How a nanobody fits an exposed strand on a family 2 glycosyltransferase

The target is a glycosyltransferase family 2 protein from Bacillota, an enzyme class that transfers sugars; the sequence shown may be a single domain of it. The binder is a nanobody. Every structure here is modelled, and every outcome is a prediction model's judgement of the interface, with no laboratory test behind it.

Target sequence: MSENKEPLVTTVITTYKRKPEIVKRALDSIVGQTYDNIEIFVVNDCPTDKKLIEDLKNMIASSSGDRTVHYIVVEKNGGACRARNIALEKAKGKYFACLDDDDEWLPKKIELQVRALEEHPDAVIAYCNAVIRYADIGKETVRFNKKTK

Starting nanobody: QVQLQESGGGLVQAGGSLRLSCAASERTFRYPNMGWFRQGPGKEREFAAAILKRGGRTYYADSVKGRFTISRDNDKNTVYLQMNSLKPDDTAVYYCAAFKIYLYIGDGFDPSGAYWGQGTQVTVSS

Computed backbone of the complex, before any changes:
């Protein structure tokens, strides 16, 4: 049986002028997810700080484990929404989830949210840090909402 | 000493095919990404194809999409590049790489933390 039942989830951290150790906490929470089929984008919206670019690169390399991380340095600062769209253009996931660079997810976050979306394909659900149904372009999109910690 | 060893290069007519192999040490095969880069005469090294250890997802440069297929054999610690419909512009030294991060600065793809093989020459004659 060659059927793949675990859909790919694209996850994105956007960051601007943030200390690498703060971004590390967010990244580690994605790397540590119980859900296996994840691709990870870190989008650095500060192209002018070359030391920060290098420090983030080194942090990502040390924290990625066996997961693949796409580290993008934008050409020009454009804000968080534009930074997320840059990742979305490269994304291959059925679902899309954003995490603020100063926040973190509990280990089962993605597993549970994907399960809920797979069980209710027509549902439109707005949660803090919700997974967005990317692959349903032309049907519906669940708006991503951040829950304040 | 030798972390990655490419083989399978050679001379081929335009329209022909070649299959490159990259044998990796057990340690380097554990990297999250394996891939192929190429350097044509007088050109900078450029990305061709990559495959993830986790889930086997593949990525291709636009110039090779549809013609090249990357695959991996976990039992042999080997990555393959099947190159079909070869063109003279595909002439290059092909390098195998093991790397941790897909780094994008501007329009370039640059592997970070990479181990590189010695390269294998592919020459496509018209």

Residues are numbered sequentially along each chain. In the starting model, the nanobody's CDR3 lies along the target strand from Val69 to Val73. Binder Tyr102 and Tyr104 make backbone hydrogen bonds to that strand, while binder Ile101, Leu103 and Ile105 add greasy contacts around it. CDR2 covers a more charged area: binder Arg54 forms salt bridges with target Asp36 and Asp66, and binder Tyr59 hydrogen-bonds to target Glu39. CDR1 contributes Asn33, which hydrogen-bonds to target Thr68. Each mutant below is compared with the best design so far, which at first is this one.

1. Q: Binder Leu52 sits in CDR2, against target Thr68. Can the L52V mutant out-bind the starting design?
A: Yes, it is predicted to bind better, and it becomes the best design so far. Val52 still packs on Thr68, with a smaller side chain that may suit the spot. The model also loses the Asn33 hydrogen bond to Thr68 and a contact between binder Ile101 and target Ala61, so the contacts don't explain the gain.

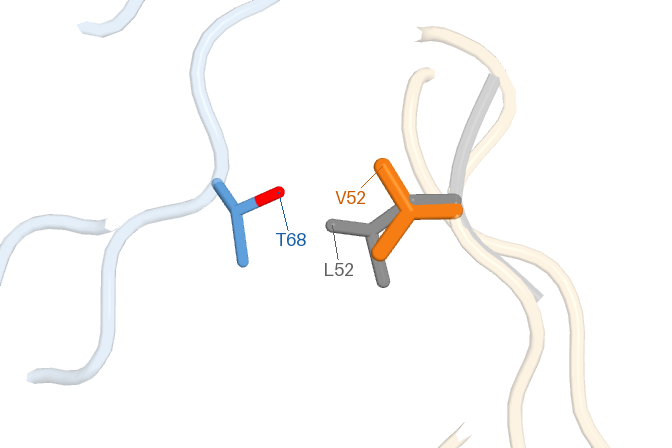
Close-up of L52V, with the old side chain in gray, the new one in orange and target Thr68 in blue. These views use one predicted model apiece and draw its polar contacts as dashes; a bond that most other predictions lack is treated as absent in the text.

2. Q: R54E/Y104H/G106A changes one CDR2 residue and two in CDR3. Is it a neutral change as far as binding goes?
A: No, it is predicted to be strongly detrimental, and the best design so far stands. The model finds no reliable placement for the mutant, so there are no new contacts to read. Before the change, Arg54 paired with target Asp36 and Asp66, and Tyr104 hydrogen-bonded to target His70. Glutamate would put a negative charge where those two acids sit, a likely problem, but the three substitutions can't be told apart.

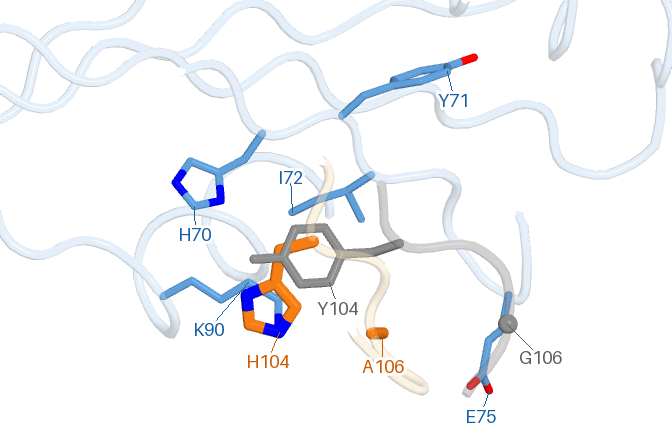
Close-up of Y104H and G106A, laid onto the earlier design's pose, near target His70, Tyr71, Ile72, Glu75 and Lys90.

3. Q: Y31I/I101V/L103I swaps a CDR1 tyrosine for isoleucine and trades two aliphatic CDR3 residues for close relatives. Is this mutant a worse binder than the best design so far?
A: No, it is predicted to bind about the same, and it is not carried forward. Position 31 has no steady target contact before or after. Val101 keeps the contact with target Ile60 and adds Ala61 and Val69, while residue 103 moves from target Tyr71 to Lys57. One greasy side chain replacing another of similar size may be why little changes in CDR3.

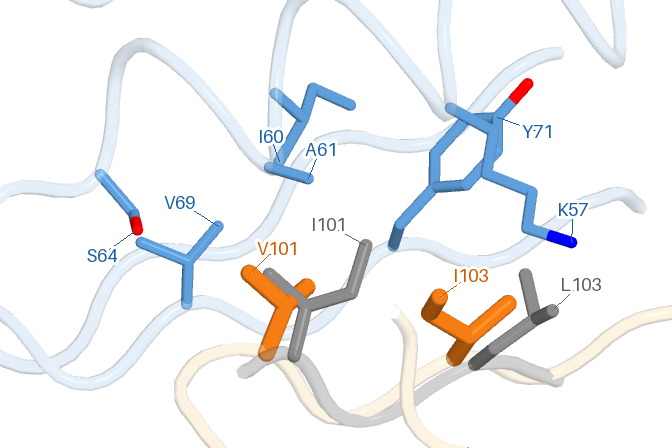
Close-up of I101V and L103I, near target Lys57, Ile60, Ala61, Ser64, Val69 and Tyr71.

4. Q: Binder Ile101 sits at the start of the CDR3 contact, on target Ile60. What would you expect I101L to do to the strength of binding, if anything?
A: Probably nothing; the prediction is a tie, and Ile101 stays. Leu101 rests on Ile60 and also reaches target Ala61 and Tyr71. The extra contacts bring no predicted gain, perhaps because both side chains are equally greasy and alike in size.

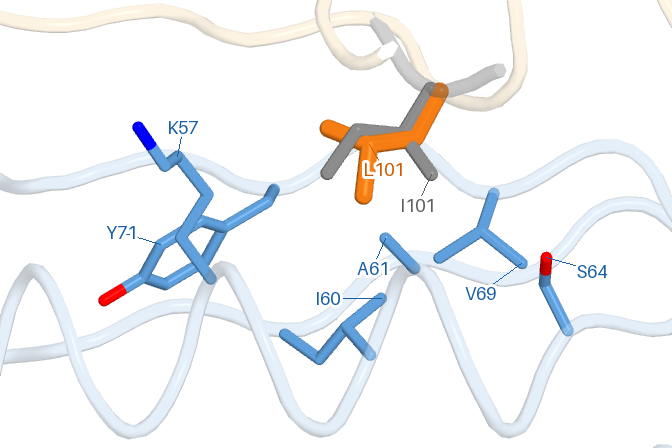
Close-up of I101L, near target Lys57, Ile60, Ala61, Ser64, Val69 and Tyr71.

5. Q: Binder Tyr102 lies in CDR3 over target Thr68 and His70, and its backbone bonds to Val69 and Tyr71. Can the Y102R mutant out-bind the best design so far?
A: No, it is predicted to fall far short, and Tyr102 remains. The model no longer places the binder reliably, so the arginine's own contacts can't be described. The likely trouble is a charged, flexible side chain in a place that held an aromatic ring.

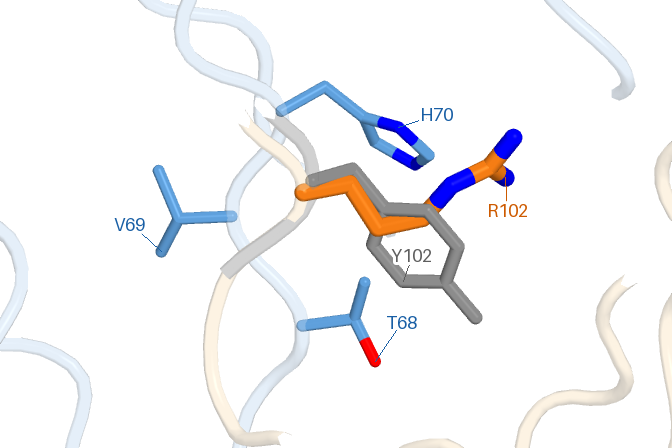
Close-up of Y102R, near target Thr68, Val69 and His70.

6. Q: Y102F, at the same CDR3 position, removes only the tyrosine's hydroxyl. Is it a neutral change as far as binding goes?
A: No, it is predicted to be beneficial, and Phe102 joins Val52 in the best design so far. The listed contacts are identical: the ring packs on target Thr68 and His70, and the backbone still bonds to Val69 and Tyr71. The old hydroxyl made no hydrogen bond to the target in the model, so losing a polar group with no partner there may be what helps.

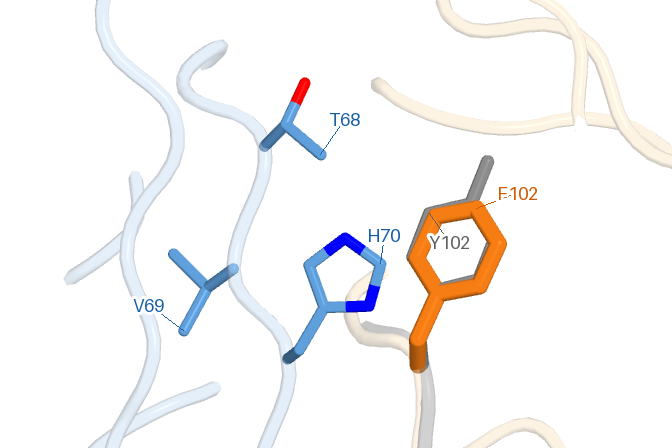
Close-up of Y102F, near target Thr68, Val69 and His70.

7. Q: Binder Tyr104, further along CDR3, touches target His70, Ile72 and Lys90. Is the design a worse binder after Y104V?
A: Yes, it is predicted to bind worse, so Tyr104 stays. Val104 keeps the backbone hydrogen bonds to target Tyr71 and Val73 and still packs on Ile72. It loses the hydrogen bond to His70 and the packing on His70 and Lys90. The contacts show what goes missing, but not which loss matters.

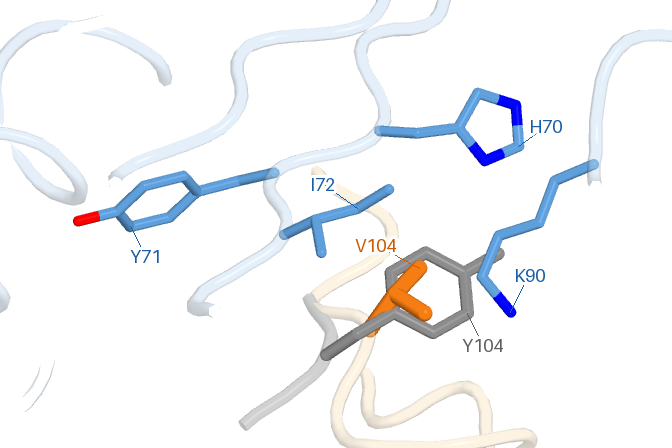
Close-up of Y104V, near target His70, Tyr71, Ile72 and Lys90.

8. Q: Y59N/K100M/I105W alters a CDR2 tyrosine and two CDR3 residues. What would you expect it to do to the strength of binding, if anything?
A: Probably weaken it, and by a wide margin; the best design so far is unchanged. The mutant gets no trustworthy placement. Beforehand, Tyr59 hydrogen-bonded to target Glu39 and packed on His70 and Lys92, Ile105 packed on Val73, and Lys100 made only slight contact with Ala61 and Ser64. Asparagine can't replace the tyrosine's ring, and tryptophan is much bulkier than isoleucine, but the blame can't be divided.

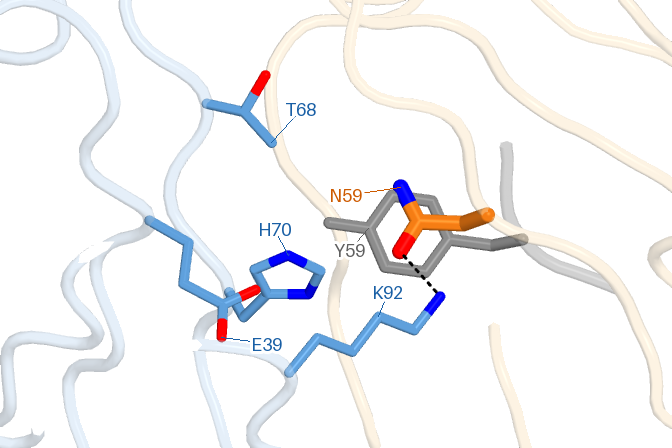
Close-up of Y59N, near target Glu39, Thr68, His70 and Lys92.

9. Q: F102N/L103Y/G106S makes three changes within CDR3. Can this mutant out-bind the best design so far?
A: No, it is predicted to fall far short, and none of the three is kept. Yet many contacts survive. Asn102 keeps its backbone bonds to target Val69 and Tyr71 and gains a hydrogen bond to His70; Tyr103 packs on Lys57 and Tyr71, and Ser106 on Glu75. Gone are the packing of residue 102 on Thr68 and the Tyr104 hydrogen bond to His70. Those losses look small beside so large a drop, so the cause stays open.

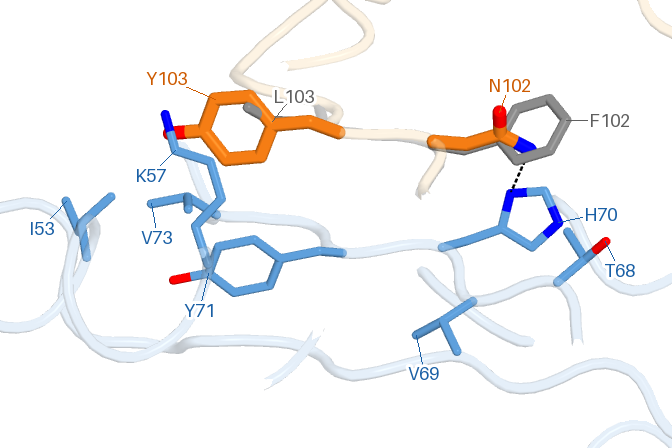
Close-up of F102N and L103Y, near target Ile53, Lys57, Thr68, Val69, His70, Tyr71 and Val73.

10. Q: R30S/N33F/L103I makes two changes in CDR1 and one in CDR3. Is it neutral as far as binding goes?
A: No, it is predicted to be beneficial, and all three substitutions enter the best design so far. Asn33 had no steady target contact by this stage, whereas Phe33 packs on target Thr68, Val69 and His70. Ile103 keeps Tyr71 and adds Lys57. Residue 30 touches nothing steadily either way. Elsewhere, binder Arg57 gains a salt bridge with Glu39, and Arg54 moves off Asp66 and away from the like charge of Arg67. The new aromatic contact is a plausible source of the gain, but the trio was only tried together.

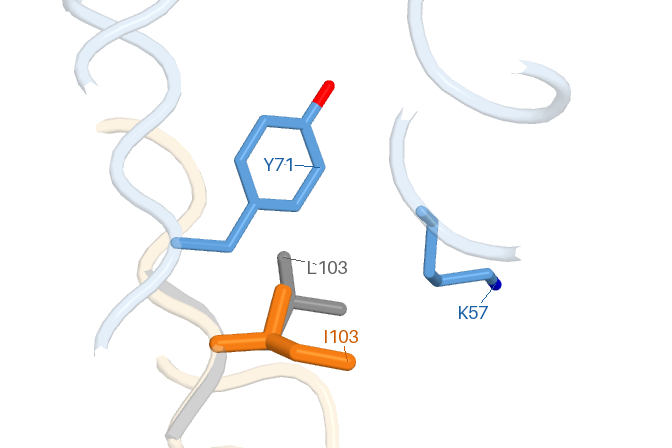
Close-up of L103I, near target Lys57 and Tyr71.

11. Q: Binder Phe109 is in CDR3 but has no steady contact with the target. Is the design a worse binder after F109P?
A: Yes, it is predicted to bind worse, and Phe109 stays. Pro109 doesn't touch the target either, but its neighbours suffer: Gly106 loses its backbone bond to target Val73, and Asp110 and Ser112 lose their salt bridge and hydrogen bond to Lys57. Arg54 also returns to the like-charged Arg67. Proline is rigid, so it may disturb the loop that holds those residues.

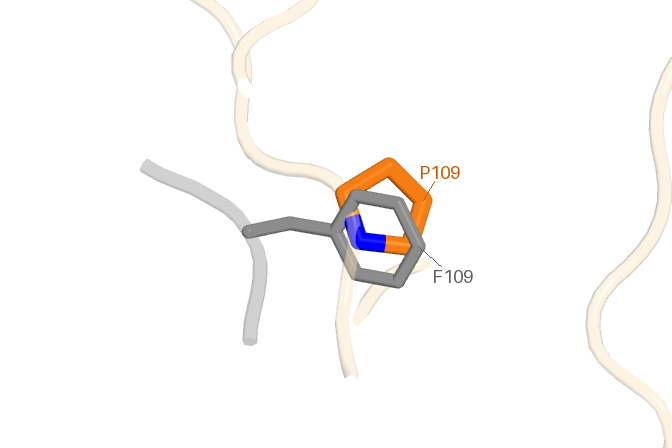
Close-up of F109P, where no target residue is close enough to be drawn.

12. Q: Binder Phe102 now packs on target His70 in CDR3. What would you expect F102R to do to the strength of binding, if anything?
A: Probably weaken it, and badly; Phe102 is retained. This time the mutant is placed, and Arg102 keeps both the backbone bonds to target Val69 and Tyr71 and the packing on His70. With those contacts intact, the likeliest objection is the positive charge itself, in a spot that suits an uncharged ring.

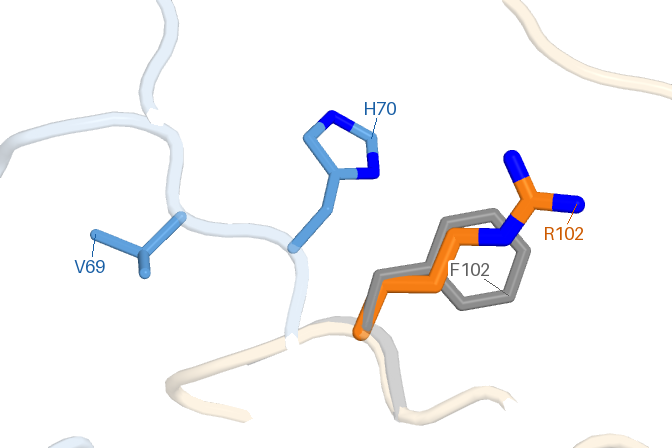
Close-up of F102R, near target Val69 and His70.

13. Q: Binder Ser112, near the end of CDR3, hydrogen-bonds to target Lys57. Can the S112A mutant out-bind the best design so far?
A: No, it is predicted to fall short, so the serine stays. Ala112 still packs on Lys57 but has no polar group to hydrogen-bond with, which probably contributes. The backbone bond from binder Gly106 to target Val73 disappears as well.

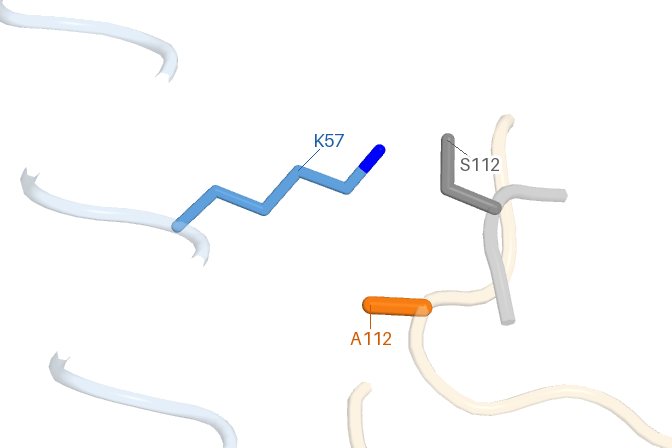
Close-up of S112A, near target Lys57.

14. Q: Y104N returns to the CDR3 tyrosine that hydrogen-bonds to target His70. Is it a neutral change as far as binding goes?
A: Yes, it is predicted to be neutral, and Tyr104 is kept. Asn104 retains only the backbone bonds to target Tyr71 and Val73; every side-chain contact is gone, and Arg57 loses a hydrogen bond to Thr68. The contacts don't explain why this costs nothing when valine, tried in an earlier background, did worse.

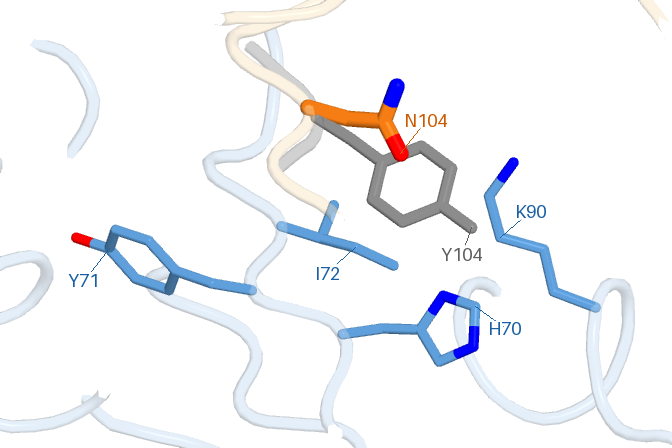
Close-up of Y104N, near target His70, Tyr71, Ile72 and Lys90.

15. Q: Binder Pro32 packs on target Thr68 from CDR1. Is the design a worse binder after P32D?
A: Yes, it is predicted to bind worse, and Pro32 stays. Asp32 gives up Thr68 for faint contact with target Gly65, Asp66 and Arg67. Binder Lys100 gains a hydrogen bond to the backbone of Gly65, evidently not enough to compensate. Bringing a negative charge near Asp66 may be part of the cost.

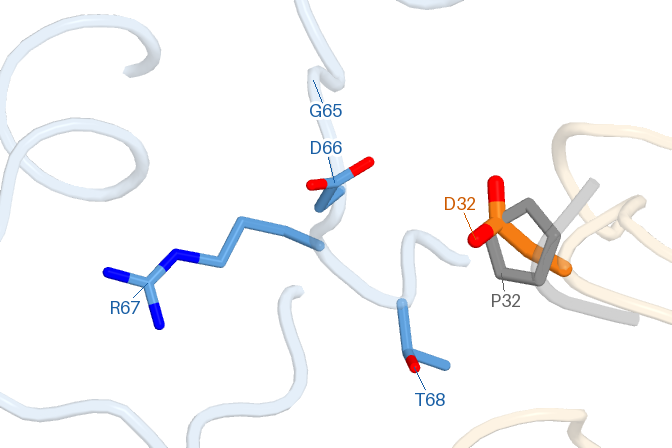
Close-up of P32D, near target Gly65, Asp66, Arg67 and Thr68.

16. Q: K53R/I101V/I105Y combines a like-for-like charge swap in CDR2 with two CDR3 changes. What would you expect it to do to the strength of binding, if anything?
A: Probably nothing; it is predicted to tie, and the best design so far carries on unaltered. Arg53 only grazes target Asp66. Val101 holds Ile60 and Ala61 and adds Val69, while Tyr105 keeps Val73 and adds Ile53. The greasy contacts persist, which may be why binding holds level.

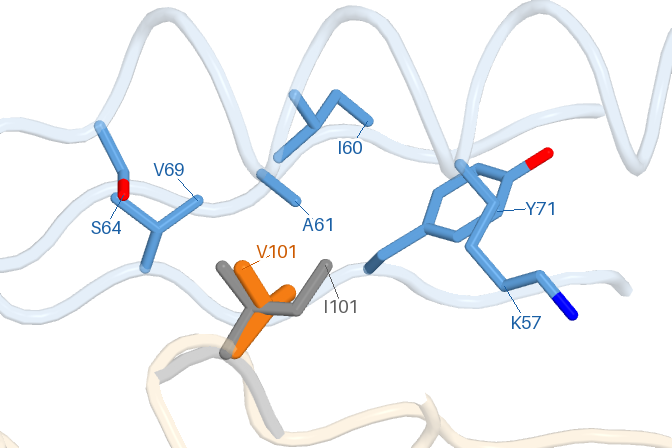
Close-up of I101V, near target Lys57, Ile60, Ala61, Ser64, Val69 and Tyr71.

17. Q: Binder Ile105 packs on target Val73 in CDR3. Can the I105G mutant out-bind the best design so far?
A: No, it is predicted to fall far short, and Ile105 remains. Glycine has no side chain to fill the space, so only slight contact with Val73 is left. Gly106 also loses its backbone bond to Val73, and Ser112 its hydrogen bond to Lys57. Lost greasy bulk is the likely root.

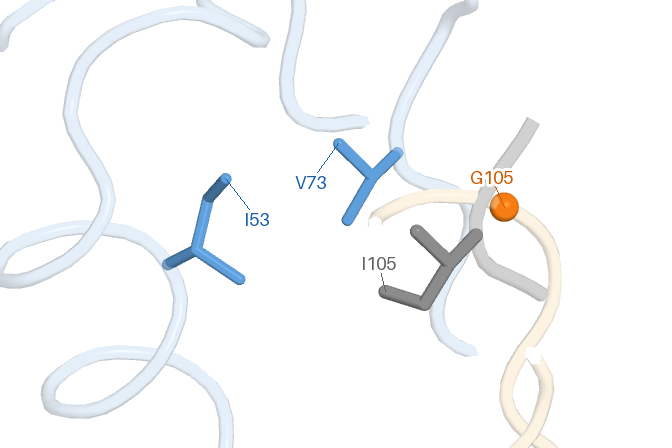
Close-up of I105G, near target Ile53 and Val73.

The overall best is therefore the mutant from question 10, which carries L52V, Y102F, R30S, N33F and L103I. It is predicted to bind far better than the starting nanobody.

Final nanobody: QVQLQESGGGLVQAGGSLRLSCAASERTFSYPFMGWFRQGPGKEREFAAAIVKRGGRTYYADSVKGRFTISRDNDKNTVYLQMNSLKPDDTAVYYCAAFKIFIYIGDGFDPSGAYWGQGTQVTVSS

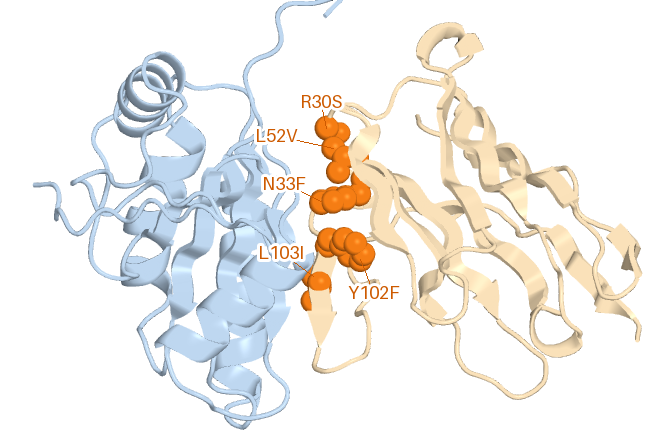
The whole final complex, with the target in pale blue, the binder in pale orange and the side chains that differ from the start as orange spheres.

What does this target want from a binder? The predictions favor a CDR3 that runs along the strand from Val69 to Val73, bonding through its backbone and presenting greasy side chains. Position 102 wants an uncharged aromatic: phenylalanine beats tyrosine, and arginine fails badly both times. Position 105 needs bulk. Glycine is far worse there and tyrosine is tolerated within a trio, while tryptophan was only seen in a failed one. Position 101 accepts isoleucine, leucine or, in combinations, valine. Isoleucine at 103 looks safe, though it was never tested alone.

Backbone bonds are not sufficient, since F102R keeps them and still collapses. Position 104 is unsettled: tyrosine serves well, valine is worse, and asparagine ties.

Around the strand, the predictions favor valine at 52 and proline at 32, both against Thr68, and probably phenylalanine at 33. Serine at 112 suits Lys57, and Phe109 is worth keeping even without a target contact. In the final model, Arg54 and Arg57 pair with the target acids Asp36 and Glu39, and Asp110 pairs with Lys57. Matching those charges is sensible, though no single substitution tested these three residues. The things to avoid are charge at 102, an acid at 32, proline at 109 and lost bulk at 105.